Engineer: The target is a bacterial STAS domain-containing protein: MKVYIFGNGNIKFSEFEVLYLKPLQELVFNKGVEFIVCDFRGVDTLIMEYLKSETPNVTVLHIGEQPRYIPDRYRTKVSQWKVIGSFEDDEARDRYAIENCTHFIAKDFNSSPKRKSGTQKNIELCLTLGKEQIE

The starting nanobody, numbered sequentially along its chain, is: QVQLQESGGGLVQAGGSLRLSCAASGSYEKLTAMGWYRQAPGKQRELVAAITIDGVAYYANSVKGRFTISRDNAANTVYLQMNSLKPEDTAVYYCNVIDYRGGLRFKRYWGQGTQVTVSS

Here is the predicted structure of the unmutated complex.
């Protein structure tokens, strides 16, 4: 089970707690569950801060020479995390995450009738490629 | 409720071609994605191809270059053109659609399946 976790960069902590932490509480105890996250602000940062002491089974994806954010390794499990930064652009990185997951956790608050957010585009691609949403 | 009717399966010799069709009917709002999955005996069901309402197609590596997915949005019908068929393509093929019902609500629907058998 490989869970891709993503969402908006401007999420409020109260929204994050209800929508992301609640479904995660049981998953982190399962040794067979792996997590895939990116390195942006908002959901990505908050989920990494939650996971840093909970599980070694995390893969962080980024562009460029180093992640924009990764938690402190001191007294955490982050030293055991995988980090992959070989992607040419955001689309390639996101496509890798989507193709390599089995399940996903994501909520989008930033789309309107005229504009689809990157989070919403990735939700739709996950569903198109047969990935199961965890709510 | 969405109902899916697959057709076009059958028995074909290796190297041959088949065209699968799946028509969606019933109650839906926006079929944002349509696709084909397959399941061989004793194996897990796998994605074969998917196509978005905007016409963007995706393929499993095992079928790239041999299979072509298309859709007719006016008829809510998805097609799978299968060329250069191999015995390992033998499976039950399932149609799948994603209905976007607004408010970030999506619902997935499955067809009953159509058998494809490729003889050597």

Analyst: Every structure and binding outcome discussed here is a computational prediction rather than a measurement.

Engineer: What does T32V, in CDR1, do?

Analyst: The design is predicted to bind more tightly and becomes the incumbent. Thr32 has no stable contact with the target, whereas Val32 rests against the target's helical Glu124. Replacing a hydroxyl with a methyl probably suits the carbon stretch of that glutamate's side chain.

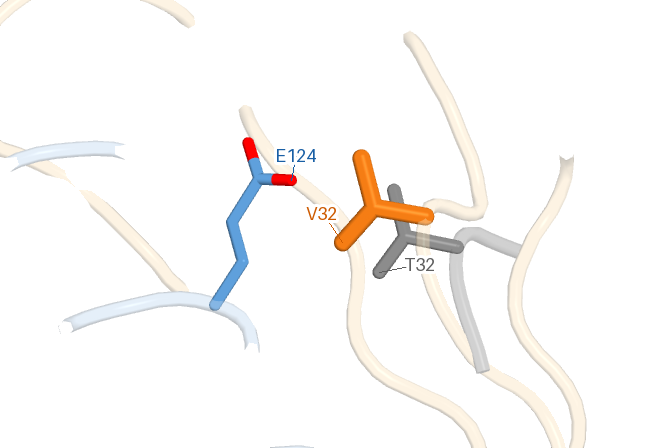
T32V beside target Glu124, with the old side chain gray, the new one orange and the target's residues blue. These views use one predicted model apiece and draw its polar contacts as dashes; only those that persist from model to model count as bonds in the text.

Engineer: How about A50T in CDR2?

Analyst: It comes out far behind in the prediction, so Ala50 stays. That alanine sits against target Thr128, and with threonine the binder has no reliable placement. A branched side chain may be too much for the space a methyl fills.

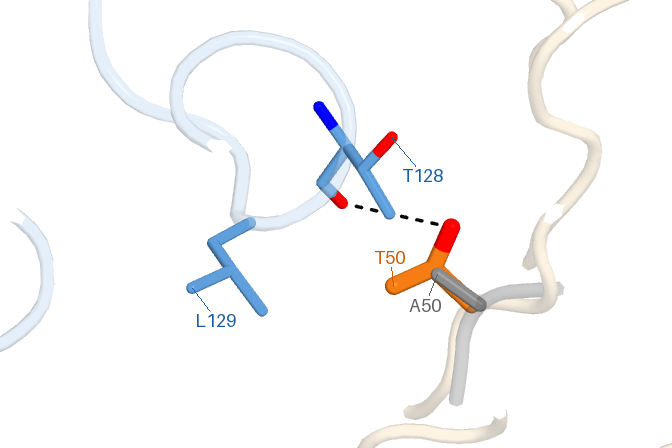
A50T with target Thr128 and Leu129.

Engineer: What happens with A33L+Y58G+Y100T, one change in each CDR?

Analyst: Predicted binding is far weaker, and none is kept. In the incumbent, Ala33 touches target Thr128, Tyr58 lies across target Arg95, Leu125, Thr128 and Leu129, and Tyr100 grazes target Gln120. The variant has no dependable pose. Crowding at 33 or losing the ring at 58 could be responsible, but the changes are not separated.

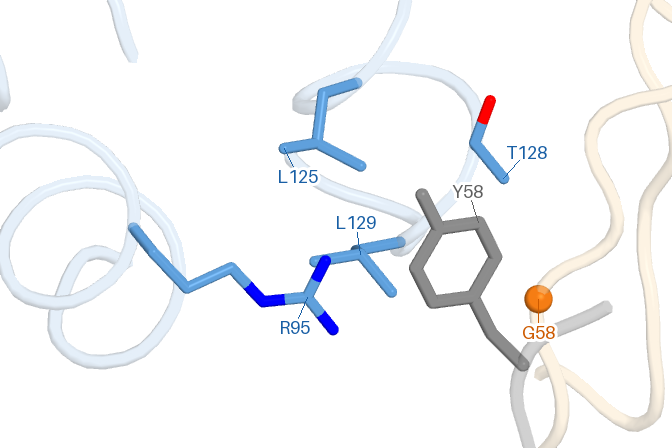
Y58G with target Arg95, Leu125, Thr128 and Leu129.

Engineer: And T52V in CDR2?

Analyst: This design is predicted to bind far more weakly, leaving the incumbent in place. Thr52 only brushes target Thr128, and the valine version cannot be placed with confidence. The side chains are similar in shape, so the hydroxyl may matter, but that faint contact does not explain the loss.

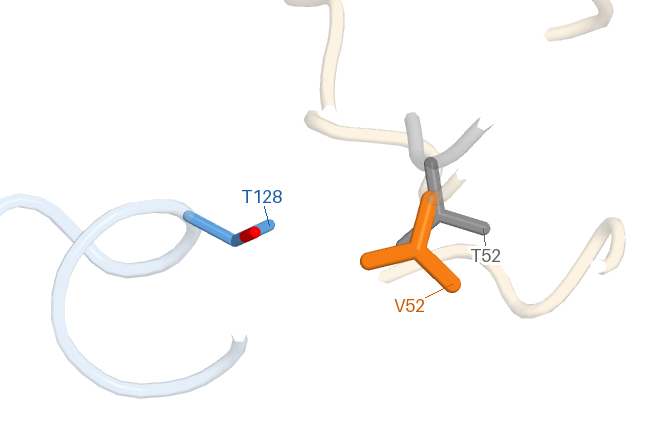
T52V beside target Thr128.

Engineer: Where does Y100L, in CDR3, land?

Analyst: About level in the prediction, so Tyr100 stays. Tyrosine skims target Gln120, and leucine skims both Gln120 and Glu124. Elsewhere, the binder's Leu104 loses its contact with target Asp108. Position 100 seems peripheral enough for the aromatic ring to be dispensable.

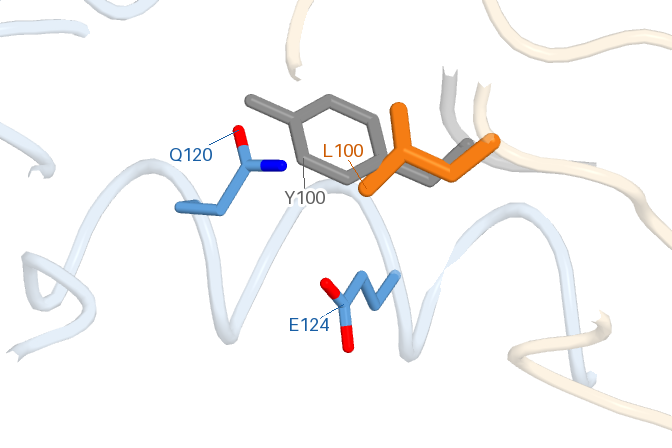
Y100L with target Gln120 and Glu124.

Engineer: What about I98V, also in CDR3?

Analyst: Predicted binding is essentially unchanged, and the incumbent keeps Ile98. Either side chain meets target Leu127, so this hydrophobic contact apparently tolerates one carbon fewer.

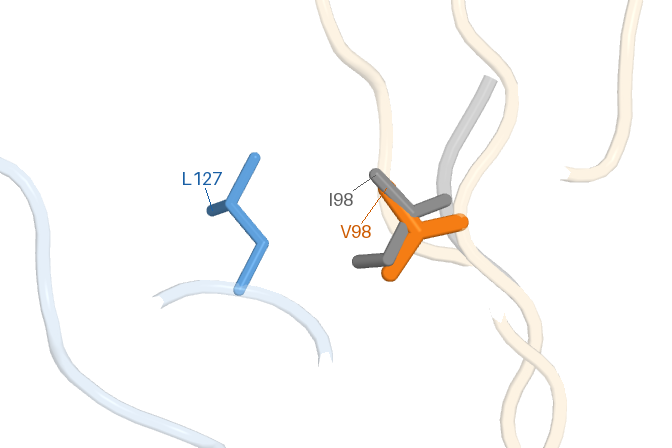
I98V beside target Leu127.

Engineer: How does A33F+L104Q+F106Y fare?

Analyst: It falls far behind in the prediction and is dropped. The incumbent sets Ala33 against target Thr128. In CDR3, its Leu104 meets the target loop at Lys107, Asp108 and Phe109, and its Phe106 meets the helix at Ile123, Glu124 and Leu127. No trustworthy arrangement emerges for the variant. A phenyl ring may not fit at 33, though that change is not isolated.

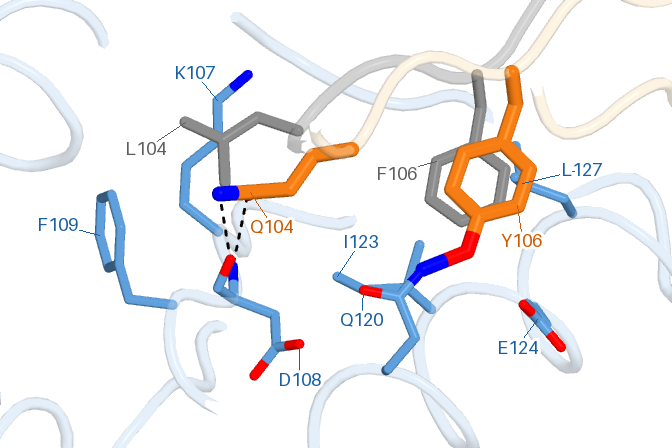
L104Q+F106Y with target Lys107, Asp108, Phe109, Ile123, Glu124 and Leu127.

Engineer: What does Y58L do in CDR2?

Analyst: The design is predicted to bind more weakly, so Tyr58 stays. Leucine still reaches target Thr128 and Leu129 but gives up Arg95 and Leu125. The binder's Ala50 also loses target Thr128, while its Asp54 gains a salt bridge to target Lys116. Leucine seems to supply the hydrophobicity without the ring's reach.

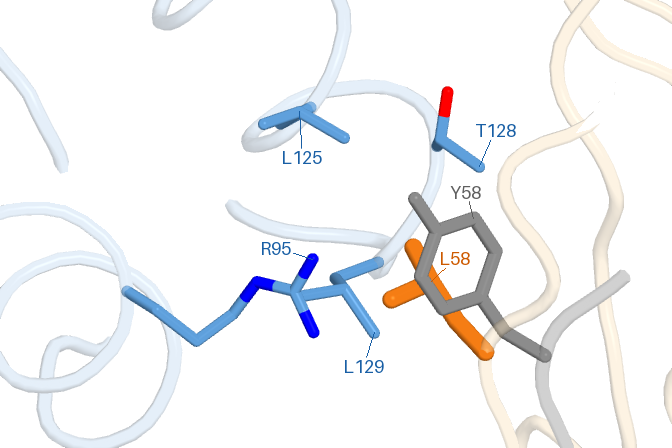
Y58L with target Arg95, Leu125, Thr128 and Leu129.

Engineer: And Y58Q at the same position?

Analyst: That comes out far behind the incumbent in the prediction and is discarded. Where tyrosine spans the patch from target Arg95 to Leu129, glutamine leaves the binder without a convincing pose. A flexible polar amide is probably a poor partner for the target's leucines, which would also explain why leucine costs less here.

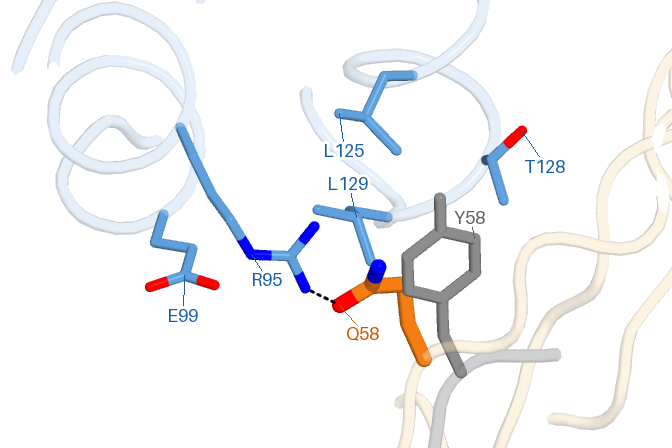
Y58Q with target Arg95, Glu99, Leu125, Thr128 and Leu129.

Engineer: What comes of V32Y+A33N+Y100T?

Analyst: Much weaker predicted binding, so the incumbent stands. Its Val32 and Ala33 lean on target Glu124 and Thr128 respectively, with Tyr100 just reaching target Gln120. The variant's placement is too uncertain to give contacts. Enlarging neighboring CDR1 residues may crowd the helix, but no single change can be blamed.

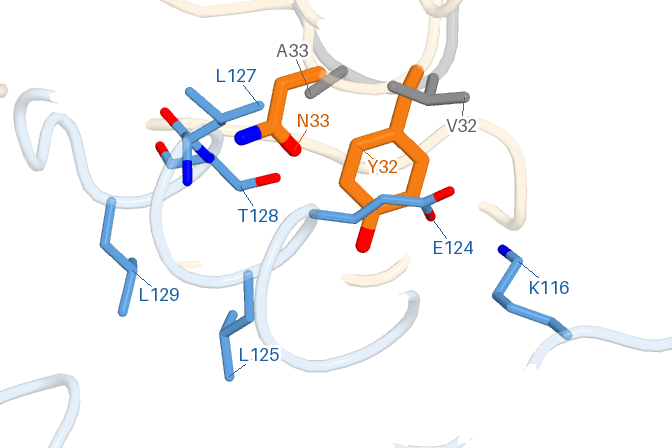
V32Y+A33N, laid onto the earlier design's pose, with target Lys116, Glu124, Leu125, Leu127, Thr128 and Leu129.

Engineer: How about Y100R?

Analyst: The prediction puts it roughly even with the incumbent, and it is not adopted. Arginine trades tyrosine's glancing contact with target Gln120 for a salt bridge to target Glu124. The attraction may be offset by the cost of shedding water and restraining a long side chain.

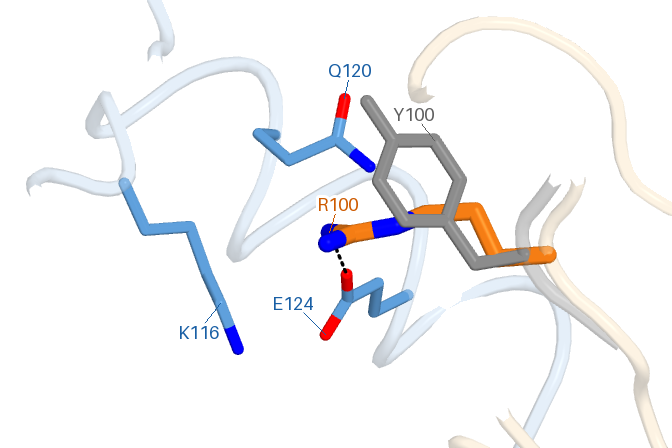
Y100R with target Lys116, Gln120 and Glu124.

Engineer: What does R108W do in CDR3?

Analyst: It is predicted to bind far more weakly, and Arg108 remains. The arginine hydrogen-bonds to the backbone of target Leu127, while the tryptophan design has no reliable binding position. A rigid, bulky indole probably cannot reproduce the reach and geometry of that bond.

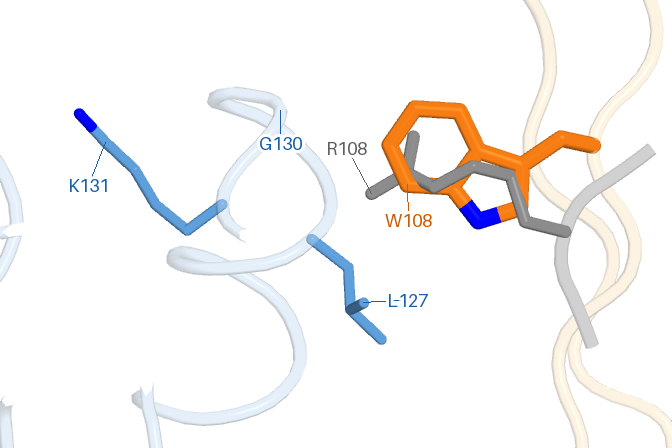
R108W with target Leu127, Gly130 and Lys131.

Engineer: And A33L+Y58S+Y100N?

Analyst: The prediction leaves it far behind, so nothing carries forward. These changes affect Ala33 beside target Thr128, Tyr58 on its broad patch, and Tyr100 near target Gln120, and the resulting complex is uncertain. The loss fits the single changes at 58, though the other two may contribute.

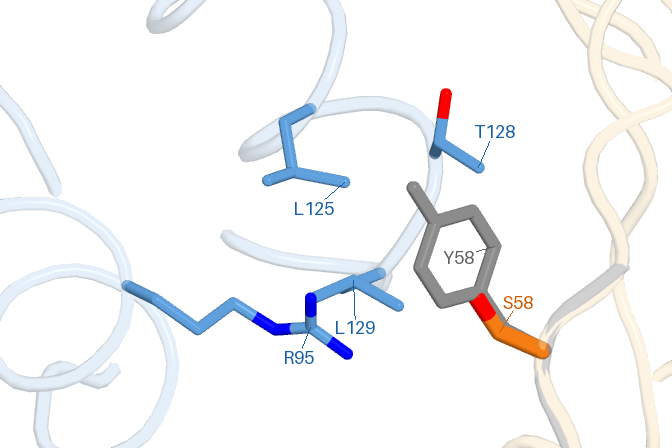
Y58S, laid onto the earlier design's pose, with target Arg95, Leu125, Thr128 and Leu129.

Engineer: What happens with L104N in CDR3?

Analyst: It is predicted to bind far more tightly and becomes the incumbent, carrying T32V with it. Leucine lies against target Lys107, Asp108 and Phe109. Asparagine keeps the Lys107 contact, loses Phe109 and hydrogen-bonds to the backbone of Asp108. Loops often expose backbone groups, and a short amide probably suits this one because it can pair with them, as leucine's side chain cannot.

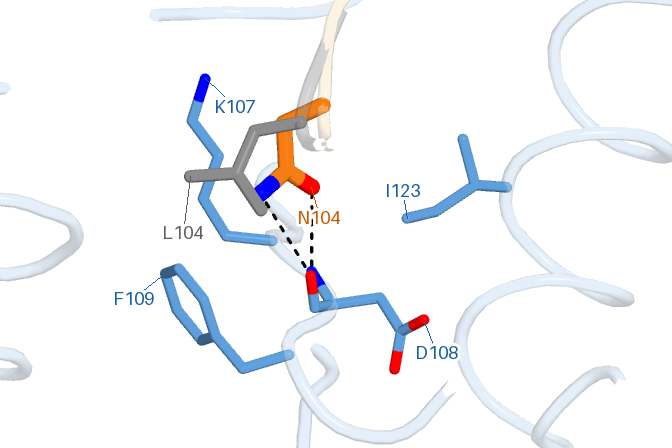
L104N with target Lys107, Asp108, Phe109 and Ile123.

Engineer: How does Y58D+F106G+R108T compare?

Analyst: Far weaker binding is predicted, and the incumbent holds. The design removes the Tyr58 ring from its patch, the Phe106 ring from target Ile123, Glu124 and Leu127, and the arginine that bonds to target Leu127's backbone. No credible pose remains. Each loss could matter, and their shares are unknown.

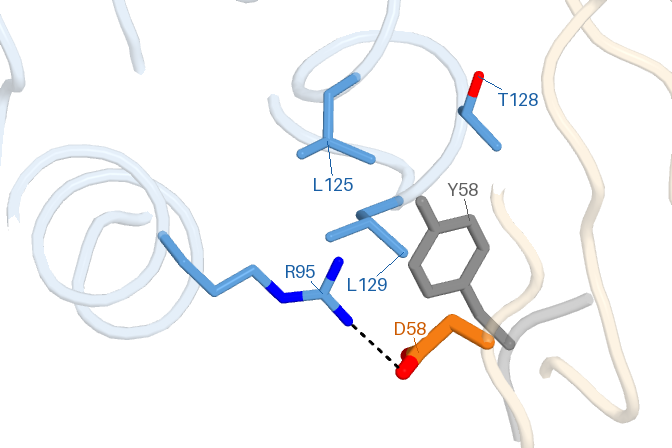
Y58D with target Arg95, Leu125, Thr128 and Leu129.

Engineer: What about F106Y alone?

Analyst: It is about level in the prediction, so Phe106 stays. Tyrosine retains the contacts with target Ile123 and Leu127 but drops Glu124. The ring against those hydrophobic helix residues seems to be what counts, with no evident benefit from the hydroxyl here.

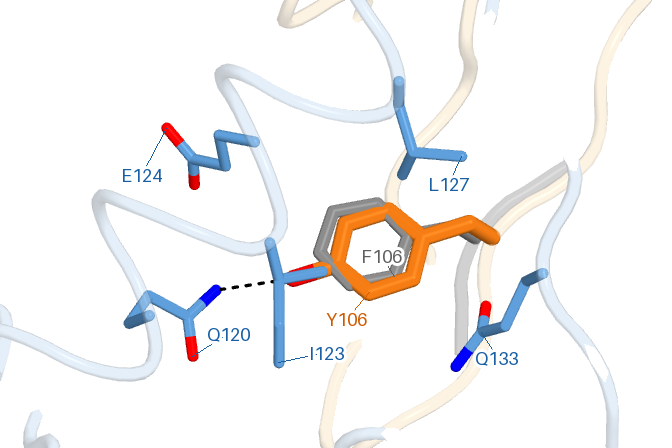
F106Y with target Gln120, Ile123, Glu124, Leu127 and Gln133.

Engineer: And I98V+G103Q+F106Y, all in CDR3?

Analyst: That design comes out ahead in the prediction and becomes the incumbent. Val98 meets target Leu127 as isoleucine does. Gly103 grazes target Gln120, whereas Gln103 has no consistent contact. Tyr106 keeps target Ile123 and Leu127, loses Glu124 and now hydrogen-bonds to Gln120. In CDR2, Thr52 settles against target Thr128, and Asp54 gains a salt bridge to target Lys116 while approaching the like-charged Glu124.

I98V and F106Y are each neutral alone, so replacing the flexible glycine may reshape the loop, or the changes may cooperate. With no design isolating G103Q, the credit belongs to the combination.

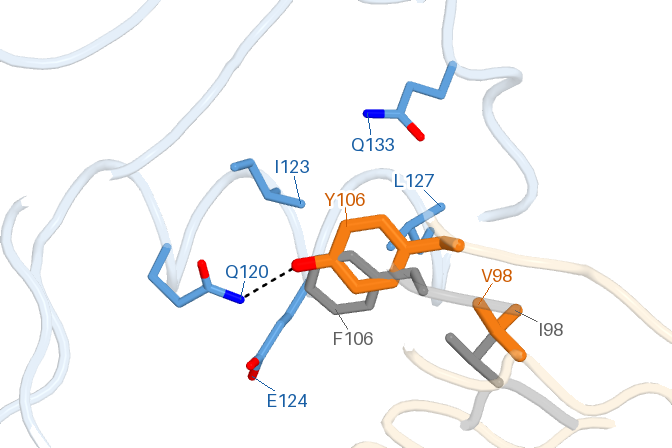
I98V+F106Y with target Gln120, Ile123, Glu124, Leu127 and Gln133.

Engineer: Which design is best overall?

Analyst: The one carrying T32V+I98V+G103Q+L104N+F106Y. It has a confidently modelled interface and is predicted to bind far more tightly than the start. Its sequence is: QVQLQESGGGLVQAGGSLRLSCAASGSYEKLVAMGWYRQAPGKQRELVAAITIDGVAYYANSVKGRFTISRDNAANTVYLQMNSLKPEDTAVYYCNVVDYRGQNRYKRYWGQGTQVTVSS

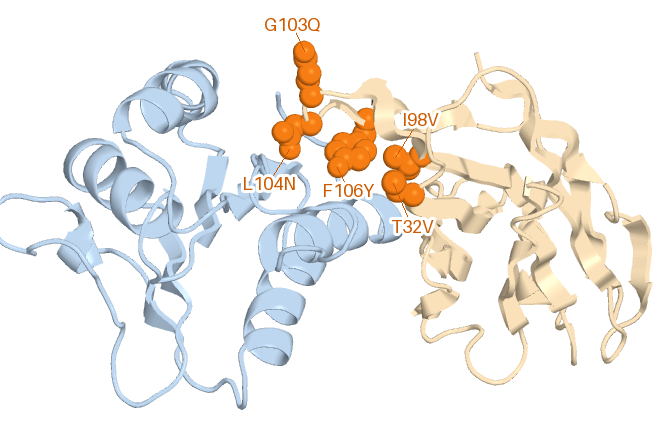
The whole final complex, with the target pale blue, the binder pale orange and the side chains that differ from the start as orange spheres.

Engineer: What does this target want from a binder?

Analyst: The predictions favor mostly nonpolar packing along the target helix from Ile123 to Leu129, with hydrogen bonds to the nearby backbone. On the binder, that means valine at 32, tyrosine at 58, isoleucine or valine at 98, and phenylalanine or tyrosine at 106. Asn104 bonds to the backbone of target Asp108, and Arg108 to that of target Leu127 and, in the final design, Lys131. Around target Thr128, they favor keeping the binder's small Ala50 and Thr52, and probably Ala33, which changes only in combinations. Position 100 accepts tyrosine, leucine or arginine about equally, and Gln103 is supported only alongside Val98 and Tyr106.

The predictions argue against adding bulk at 50, removing the hydroxyl at 52, giving up the ring at 58 or placing tryptophan at 108. They also suggest that a new salt bridge need not improve a design, while a polar side chain matched to the target's backbone can do much more than a hydrophobic one.